The target is dihydroneopterin aldolase from Lysobacter.

Target sequence: MDTIYITGLQVDMRVGVYDWERQGHQPLRLDLELTLPEGTPLSDGDKRATIDYGHVVEAVRTFIGAREDALLETLGEALCAHLLERFDAQAVRLRIDKPQAALLLGCAHVGIDLVRRR

Starting minibinder sequence: DEEEVERAIRKLREVFQKFQSKMKRNYDKMTEEERPEFFKNYTKVQESMRTIVKMRDSGEPPRKIIAAILKAIRLLERLIRLLERVERRN

Structure prediction before any mutation:
């Protein structure tokens, strides 16, 4: 099945287990893939795909901008559910990195990677 | 130069850990009158951290990255001193 993907989307969010961490924003980096329904027409020059990746980017920015979470897992679960509800996709794969945490831990990336299906 | 960047990051990590320890003990002891100054300085720390990440992603010279790290350390040390005043008051 075909996917629409977005990589390297940076979004600022209030996230962290401690209250003071949520008093400011930190950058998150997101990679996401939306699996198209089987048989989705992509080759008709006058027809658009059923999923507009520009709308997906805006939905993600709006969704994250409206929330505050202690855990990335909570955000990830809610965001996948939101995207599945809002777009005609069979599945969503979402990777969320915390670049500032990676810096402090001395590693390249740290975060979560999850998949949710319709 | 990469070794110097790594040493600076290790120092930043140590100071950040001390900052977090002081925060756990003292954050709830701050008064509403003390919070504006705290958040002003905390915002500067958050912006300095964002700058360091951006510089490393863009491949800035090690000397500039080290300078940004040292600035973040200085800002964190200022917050630690504010928290130590709160701690001594109680």
């Amino acid at each position: 099945m075909d996917t629409i993907y977005i990589t390297g989307l940076q979004v600022d969010m209030r996230v962290g287990v401690y209250d003071w961490e949520r008093q400011g924003h930190q950058p998150l980096r997101l990679d996401l893939e939306l699996t198209l329904p089987e048989g989705t027409p992509l080759s008709d020059g006058d027809k658009r795909a059923t999923i507009d990746y520009g709308h997906v980017v805006e939905a993600v920015r709006t969704f994250i901008g409206a929330r505050e979470d202690a855990l990335l897992e909570t955000l990830g679960e809610a965001l996948c559910a939101h995207l599945l509800e809002r777009f005609d996709a069979q599945a969503v794969r979402l990777r969320i990195d915390k670049p500032q945490a990676a810096l402090l831990l001395g590693c390249a990336h740290v975060g979560i990677d999850l998949v949710r299906r319709r | 130069d990469e070794e110097e960047v790594e040493r600076a990051i290790r120092k930043l990590r140590e100071v950040f850990q001390k900052f977090q320890s002081k925060m756990k003990r003292n954050y709830d002891k701050m008064t509403e009158e003390e919070r504006p100054e705290f958040f002003k300085n905390y915002t500067k720390v958050q912006e300095s951290m964002r700058t360091i990440v951006k510089m490393r992603d863009s491949g800035e010279p090690p000397r500039k990255i080290i300078a940004a790290i040292l600035k973040a350390i200085r800002l964190l040390e200022r917050l630690i001193r504010l928290l130590e005043r709160v701690e001594r008051r109680n």

Every structure and binding outcome here is predicted by computer, and none is measured in an experiment.

What happens when the first round changes binder isoleucine 9 to phenylalanine, tyrosine 27 to glutamine and glutamine 46 to lysine? Predicted affinity falls, so the starting design remains the reference, the best design so far. Lys46 gains hydrogen bonds to target Gly24 and Gln100, and Phe9 still meets target Leu103. However, Gln27 only grazes target Trp20, and losing the tyrosine's cover there may outweigh the new bonds.

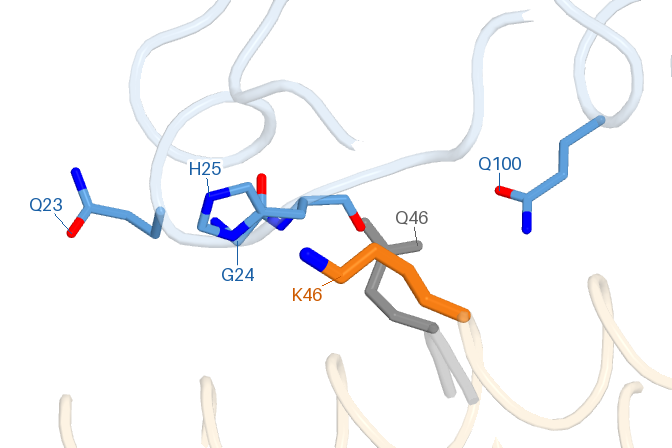
Binder glutamine 46 to lysine, with the old side chain gray, the new one orange, and target Gln23, Gly24, His25 and Gln100 blue. Only one of the repeated predictions is pictured each time, with dashes for its possible hydrogen bonds; the discussion ignores those that don't recur across predictions.

How does the binder fare with phenylalanine 16 to leucine, lysine 24 to glutamate and tyrosine 42 to arginine? It ranks far lower. Position 42 leaves target Trp20 for a salt bridge with target Asp19, and Glu24 loses target Tyr18. Although Leu16 now reaches the tryptophan, binder Met23 and Tyr27 lose it, which suggests that a charge pair cannot replace this packing.

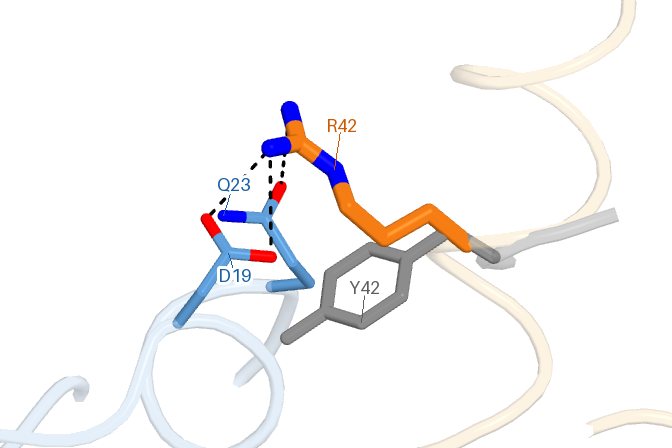
Binder tyrosine 42 to arginine beside target Asp19 and Gln23, with the old binder overlaid on the new pose.

What follows from changing binder arginine 13 to tyrosine, methionine 23 to alanine, methionine 49 to leucine and valine 53 to isoleucine? Predicted affinity rises, and this design becomes the reference. Tyr13 trades a hydrogen bond to the target backbone for contact with target Leu105, while the larger Ile53 adds target Leu103. Leu49 keeps target Gln100 but loses Leu104. Ala23 still touches target Trp20, now joined by binder Phe38. A closer nonpolar fit may be responsible, though no single substitution can take the credit.

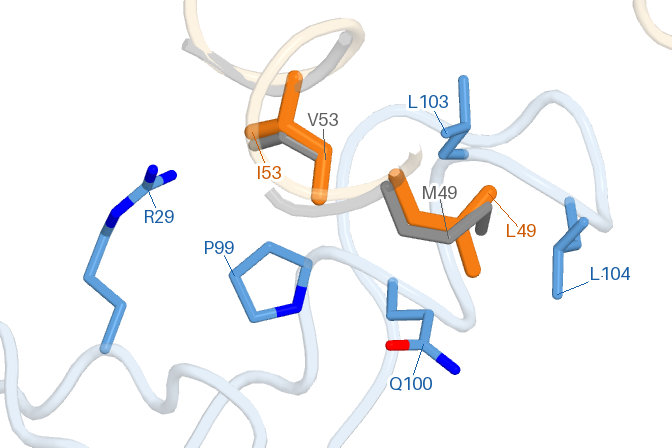
Binder valine 53 to isoleucine and methionine 49 to leucine, with target Arg29, Pro99, Gln100, Leu103 and Leu104.

What about binder isoleucine 9 to tyrosine, leucine 12 to tryptophan and glutamine 20 to lysine? Predicted affinity falls sharply, and the binder cannot be placed reliably. The old residues meet target Leu103, Leu104 and Glu21, respectively. Bulky rings may crowd the leucines, but there are no dependable contacts to show it.

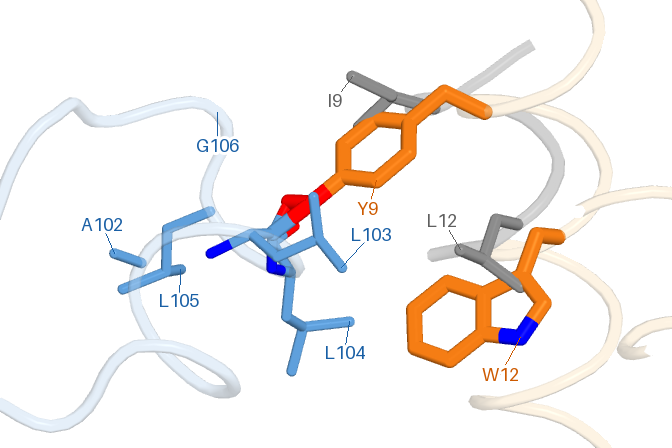
Binder isoleucine 9 to tyrosine and leucine 12 to tryptophan, near target Leu103 and Leu104.

Where does the binder rank with leucine 12 to tyrosine, phenylalanine 39 to asparagine, leucine 49 to alanine and arginine 50 to phenylalanine? It ranks about level with the reference, which stays. Phe50 gives up the salt bridge to target Asp12 and spreads over the target surface around Pro27, while Tyr12 hydrogen-bonds to target Gln100. Asn39 loses target Trp20, so gains and losses may cancel.

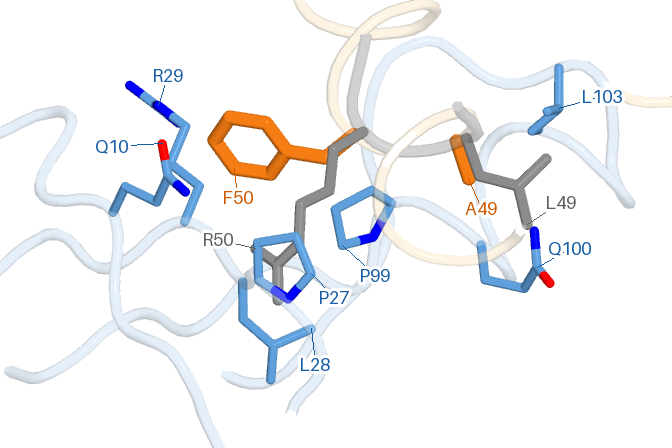
Binder arginine 50 to phenylalanine and leucine 49 to alanine near target Pro27, Arg29 and Gln100, with the old binder overlaid on the new pose.

What comes of binder alanine 23 to leucine, tyrosine 27 to valine and phenylalanine 38 to tyrosine? Predicted affinity is much lower. Each new residue still touches target Trp20, but binder Gln20 and Lys24 lose target Glu21 and Tyr18. Merely touching the tryptophan seems insufficient, and the shapes around it probably matter.

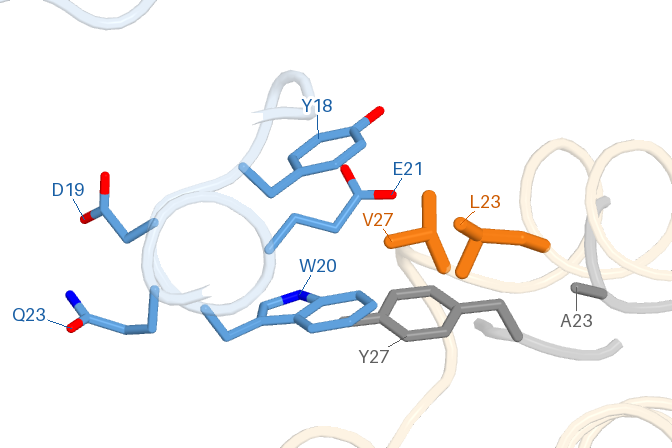
Binder tyrosine 27 to valine and alanine 23 to leucine, around target Tyr18, Asp19 and Trp20.

How does a round of binder isoleucine 9 to tyrosine, phenylalanine 16 to methionine and aspartate 57 to glutamate turn out? The design ranks far lower. These positions keep their target partners, Leu103, Leu104 and Arg29, and only the hydrogen bond from binder Gln20 to target Glu21 disappears. The contacts do not explain so large a drop.

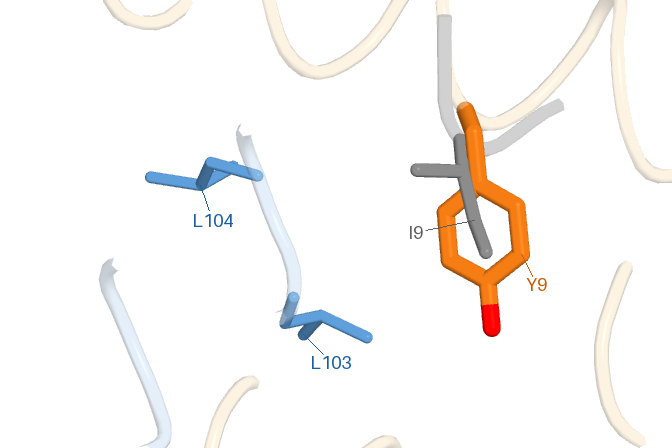
Binder isoleucine 9 to tyrosine, beside target Leu103 and Leu104.

What is the effect of binder phenylalanine 19 to leucine, glutamine 20 to methionine and arginine 50 to glycine? Predicted affinity is essentially unchanged, and the reference stands. Leu19 loses target Trp20, and Gly50 gives up the links to target Asp12 and His25. Compensation may come from Met20, which lies against target Tyr18, Trp20 and Glu21, and from binder Leu49, which reaches target Leu103 and Leu104.

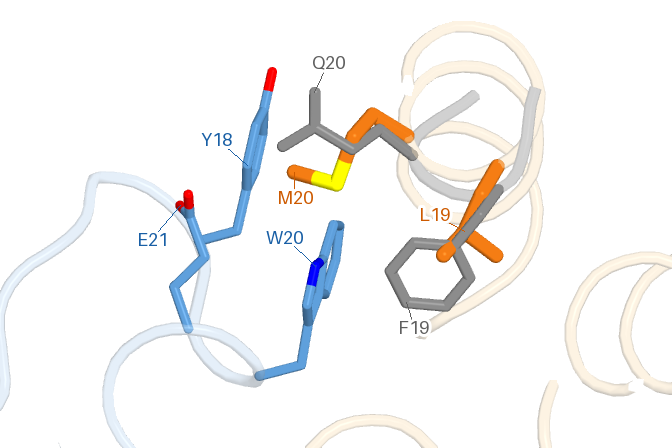
Binder glutamine 20 to methionine and phenylalanine 19 to leucine, with target Tyr18, Trp20 and Glu21.

And if binder arginine 50 to glycine comes with phenylalanine 38 to leucine and tyrosine 42 to histidine? The design ranks about the same and is not kept. Leu38 and His42 preserve contact with target Trp20, and the histidine adds a hydrogen bond to its backbone. The salt bridges to target Asp12 and Arg29 vanish, suggesting that they are dispensable in this setting.

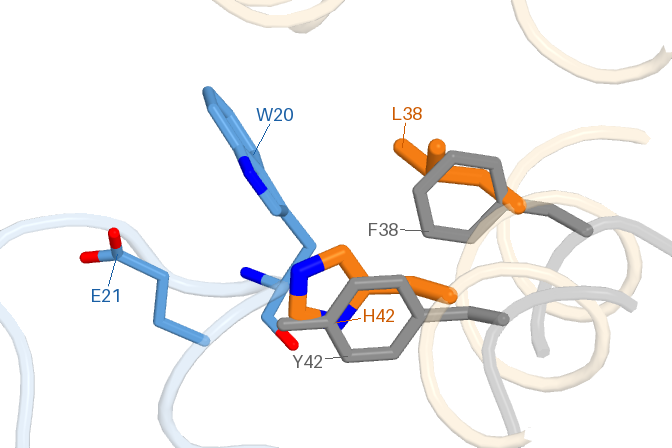
Binder tyrosine 42 to histidine and phenylalanine 38 to leucine, beside target Trp20 and Glu21.

What do binder aspartate 28 to phenylalanine, tyrosine 42 to asparagine and arginine 50 to leucine do together? Predicted affinity falls steeply, and no trustworthy binding arrangement emerges. Replacing Asp28 removes a like charge near target Asp19, but the ring against target Trp20 and the bridge to target Asp12 also go. Since position 50 has tolerated other changes, the missing ring is a plausible cause.

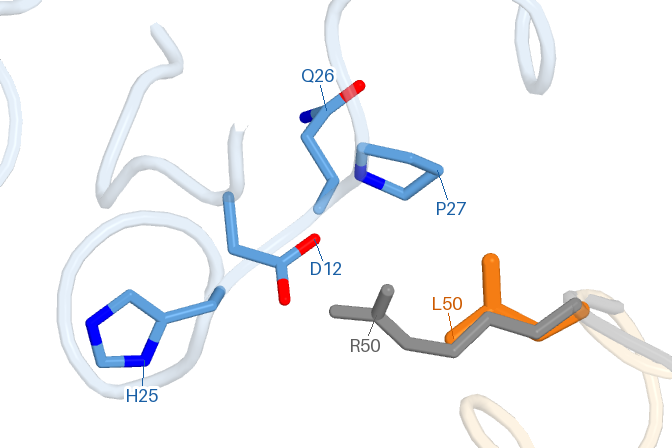
Binder arginine 50 to leucine near target Asp12, His25 and Pro27, with the variant overlaid on the reference pose.

How does the binder respond to phenylalanine 16 to tyrosine, glutamine 17 to arginine, phenylalanine 19 to valine and lysine 24 to arginine? It ranks lower. Tyr16 adds a hydrogen bond to target Gln100 and Arg24 a salt bridge to target Glu21, while position 17 makes no lasting contact either way. Val19 loses target Trp20. Polar groups must shed water to pair up, so the new bonds may return little.

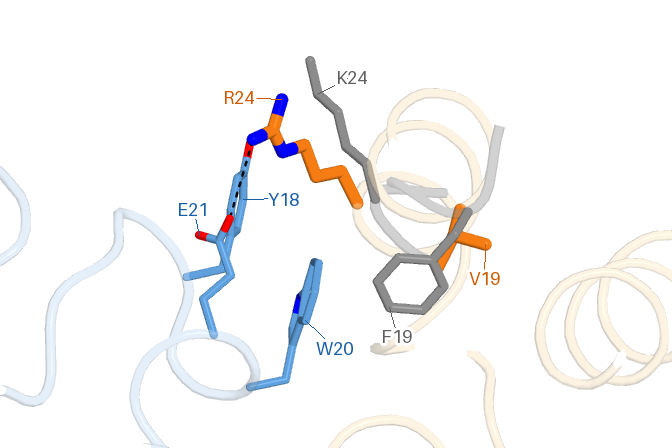
Binder lysine 24 to arginine and phenylalanine 19 to valine, with target Tyr18, Trp20 and Glu21.

What results from binder phenylalanine 19 to lysine, alanine 23 to tryptophan and aspartate 57 to tyrosine? Predicted affinity is far lower, and the binder's placement is uncertain. In the reference, Phe19 and Ala23 touch target Trp20, and Asp57 pairs with target Arg29. A charge and a much larger side chain may leave the target tryptophan without a suitable pocket.

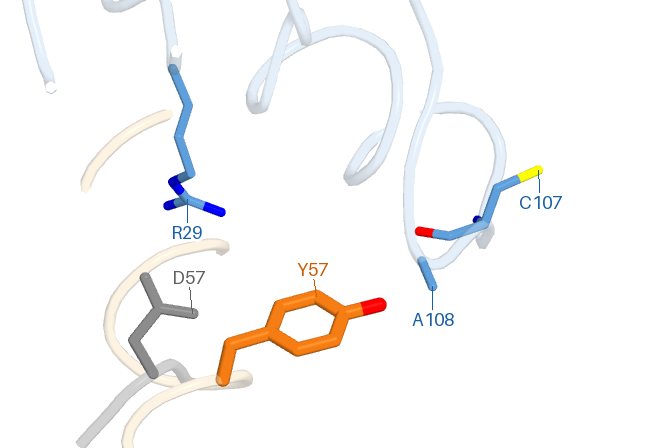
Binder aspartate 57 to tyrosine near target Arg29, Cys107 and Ala108, with the variant overlaid on the reference pose.

Where do phenylalanine 16 to tyrosine, phenylalanine 38 to valine and phenylalanine 39 to valine leave the binder? Its predicted affinity falls. Tyr16 keeps target Leu104 and Val39 keeps target Trp20 and Gln23, but Val38 no longer reaches the target. The short valines probably cover the tryptophan less fully, though Tyr16 may share the blame.

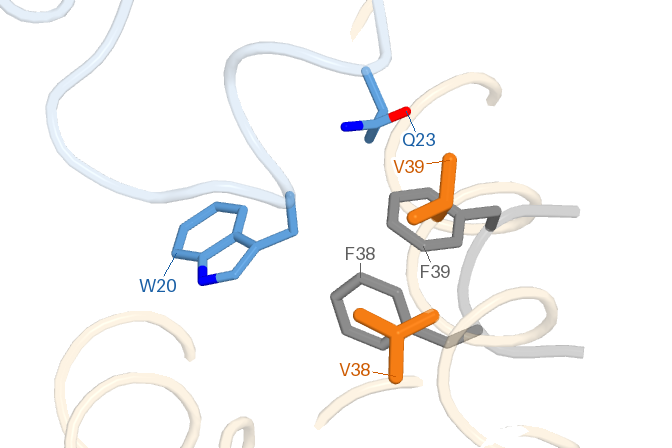
Binder phenylalanine 39 to valine and phenylalanine 38 to valine, beside target Trp20 and Gln23.

What happens with binder tyrosine 13 to glutamine, phenylalanine 38 to methionine and aspartate 57 to glutamate? The design ranks higher and becomes the reference. Gln13 lets go of target Leu105 but hydrogen-bonds to the backbone of target Leu103. Met38 keeps target Trp20, and Glu57 keeps the bridge to target Arg29. Elsewhere, binder Tyr27 gains a hydrogen bond to target Asp19, and binder Gln46 bonds to target Glu21 and Gln100. Adding these bonds while the tryptophan stays covered may explain the gain.

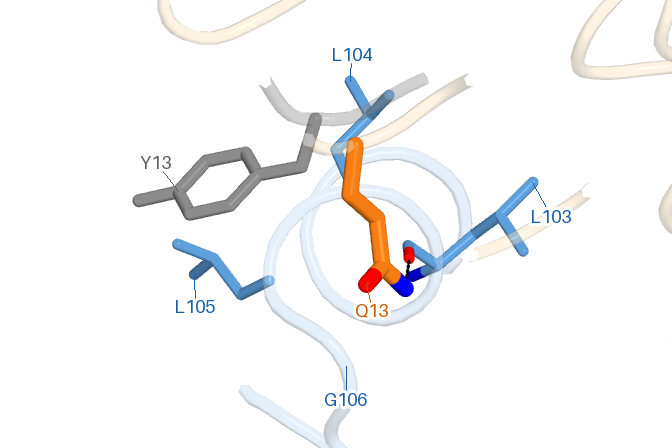
Binder tyrosine 13 to glutamine, with target Leu103, Leu104, Leu105 and Gly106.

How does a round of binder glutamine 13 to phenylalanine, methionine 38 to phenylalanine and tyrosine 42 to phenylalanine compare? Predicted affinity is lower. The rings maintain contact with target Leu104 and Trp20, but the Phe13 side chain cannot hydrogen-bond to target Leu103. Binder Tyr27 and Gln46 also lose their bonds to target Asp19 and Glu21, which suggests that these polar links contribute.

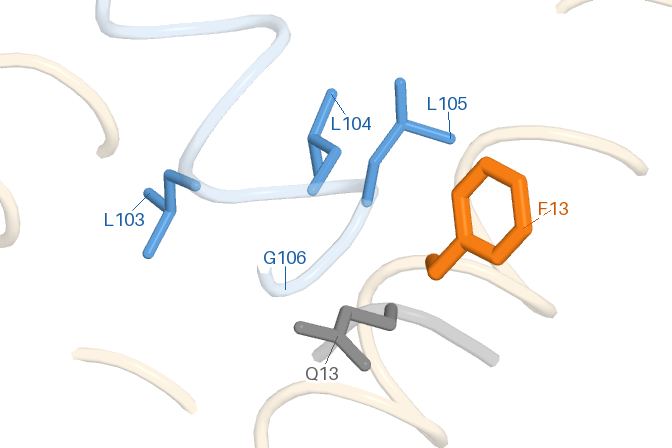
Binder glutamine 13 to phenylalanine, near target Leu103, Leu104 and Leu105.

What about binder glutamine 13 to leucine, alanine 23 to leucine and tyrosine 42 to phenylalanine? This design ranks far lower, with no dependable model of the complex. Leu13 lacks the amide that bonds to target Leu103, Phe42 lacks the tyrosine hydroxyl, and Leu23 may crowd target Trp20. Their effects cannot be separated.

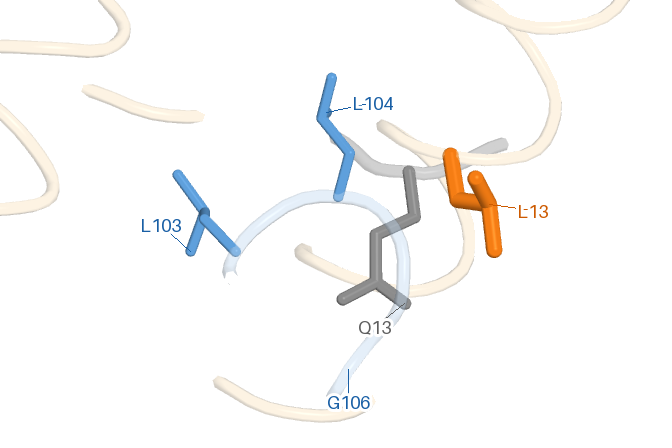
Binder glutamine 13 to leucine, beside target Leu103, Leu104 and Gly106.

What follows from binder glutamine 13 to asparagine, alanine 23 to methionine, tyrosine 27 to phenylalanine and phenylalanine 39 to tyrosine? Predicted affinity falls a long way. The shorter Asn13 misses the backbone of target Leu103, and Phe27 has no hydroxyl for target Asp19. Tyr39 keeps the same partners, but binder Met38 loses target Trp20, perhaps displaced by the larger Met23.

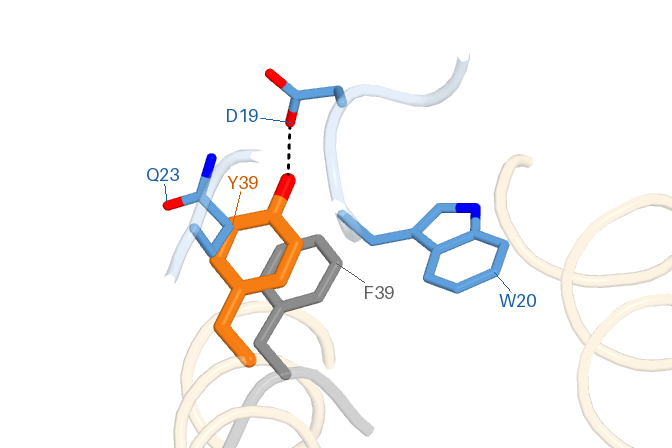
Binder phenylalanine 39 to tyrosine, with target Asp19, Trp20 and Gln23.

How does the binder fare with glutamine 13 to glutamate, phenylalanine 19 to tyrosine, methionine 38 to alanine and arginine 50 to leucine? Its predicted affinity is much lower. Charged Glu13 cannot donate the hydrogen bond to target Leu103, Ala38 offers target Trp20 less surface, and Leu50 exchanges target Asp12 and His25 for Pro27. New hydrogen bonds from Tyr19 to target Trp20 and Glu21 apparently do not compensate.

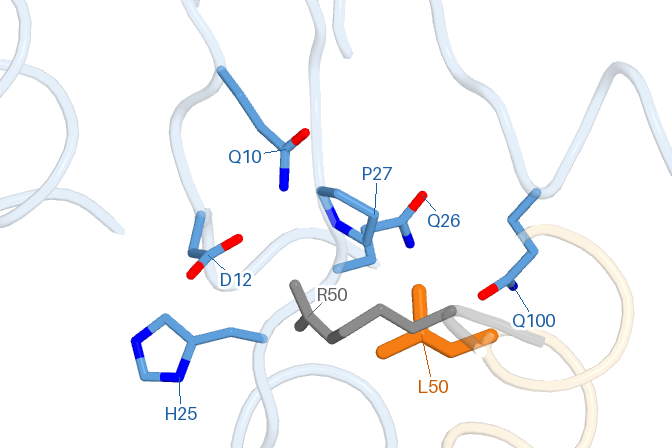
Binder arginine 50 to leucine, near target Asp12, His25 and Pro27.

The best design overall comes from the fourteenth round. It ranks far higher than the start, and its interface is predicted with confidence. Relative to the starting binder, it carries arginine 13 to glutamine, methionine 23 to alanine, phenylalanine 38 to methionine, methionine 49 to leucine, valine 53 to isoleucine and aspartate 57 to glutamate.

Final sequence: DEEEVERAIRKLQEVFQKFQSKAKRNYDKMTEEERPEMFKNYTKVQESLRTIIKMRESGEPPRKIIAAILKAIRLLERLIRLLERVERRN

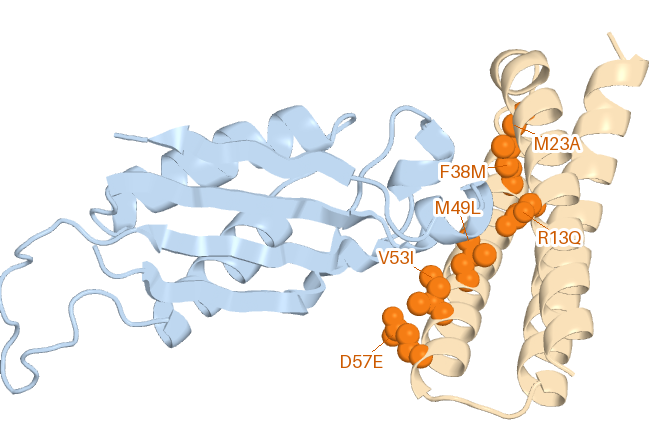
The final complex, with the target pale blue, the binder pale orange and side chains that differ from the start as orange spheres.

The predictions favor a binder that covers two nonpolar patches, though each preference is inferred from substitutions made in groups. Around target Trp20, they favor a small binder Ala23 among the larger Phe19, Tyr27, Met38, Phe39 and Tyr42, with histidine also tolerated at 42. Around target Pro99, Gln100, Leu103 and Leu104, they favor aliphatic side chains at binder positions 9, 12, 49, 52 and 53, together with Phe16.

The favored polar links include those from binder Gln13 to the backbone of target Leu103 and from binder Tyr27 to target Asp19. The salt bridges from binder positions 50 and 57 appear less essential. The predictions disfavor designs with rings at binder position 9, bulk at 23, replacements for Phe16 or Tyr27, or no ring at 42, and those that gain polar contacts by uncovering target Trp20.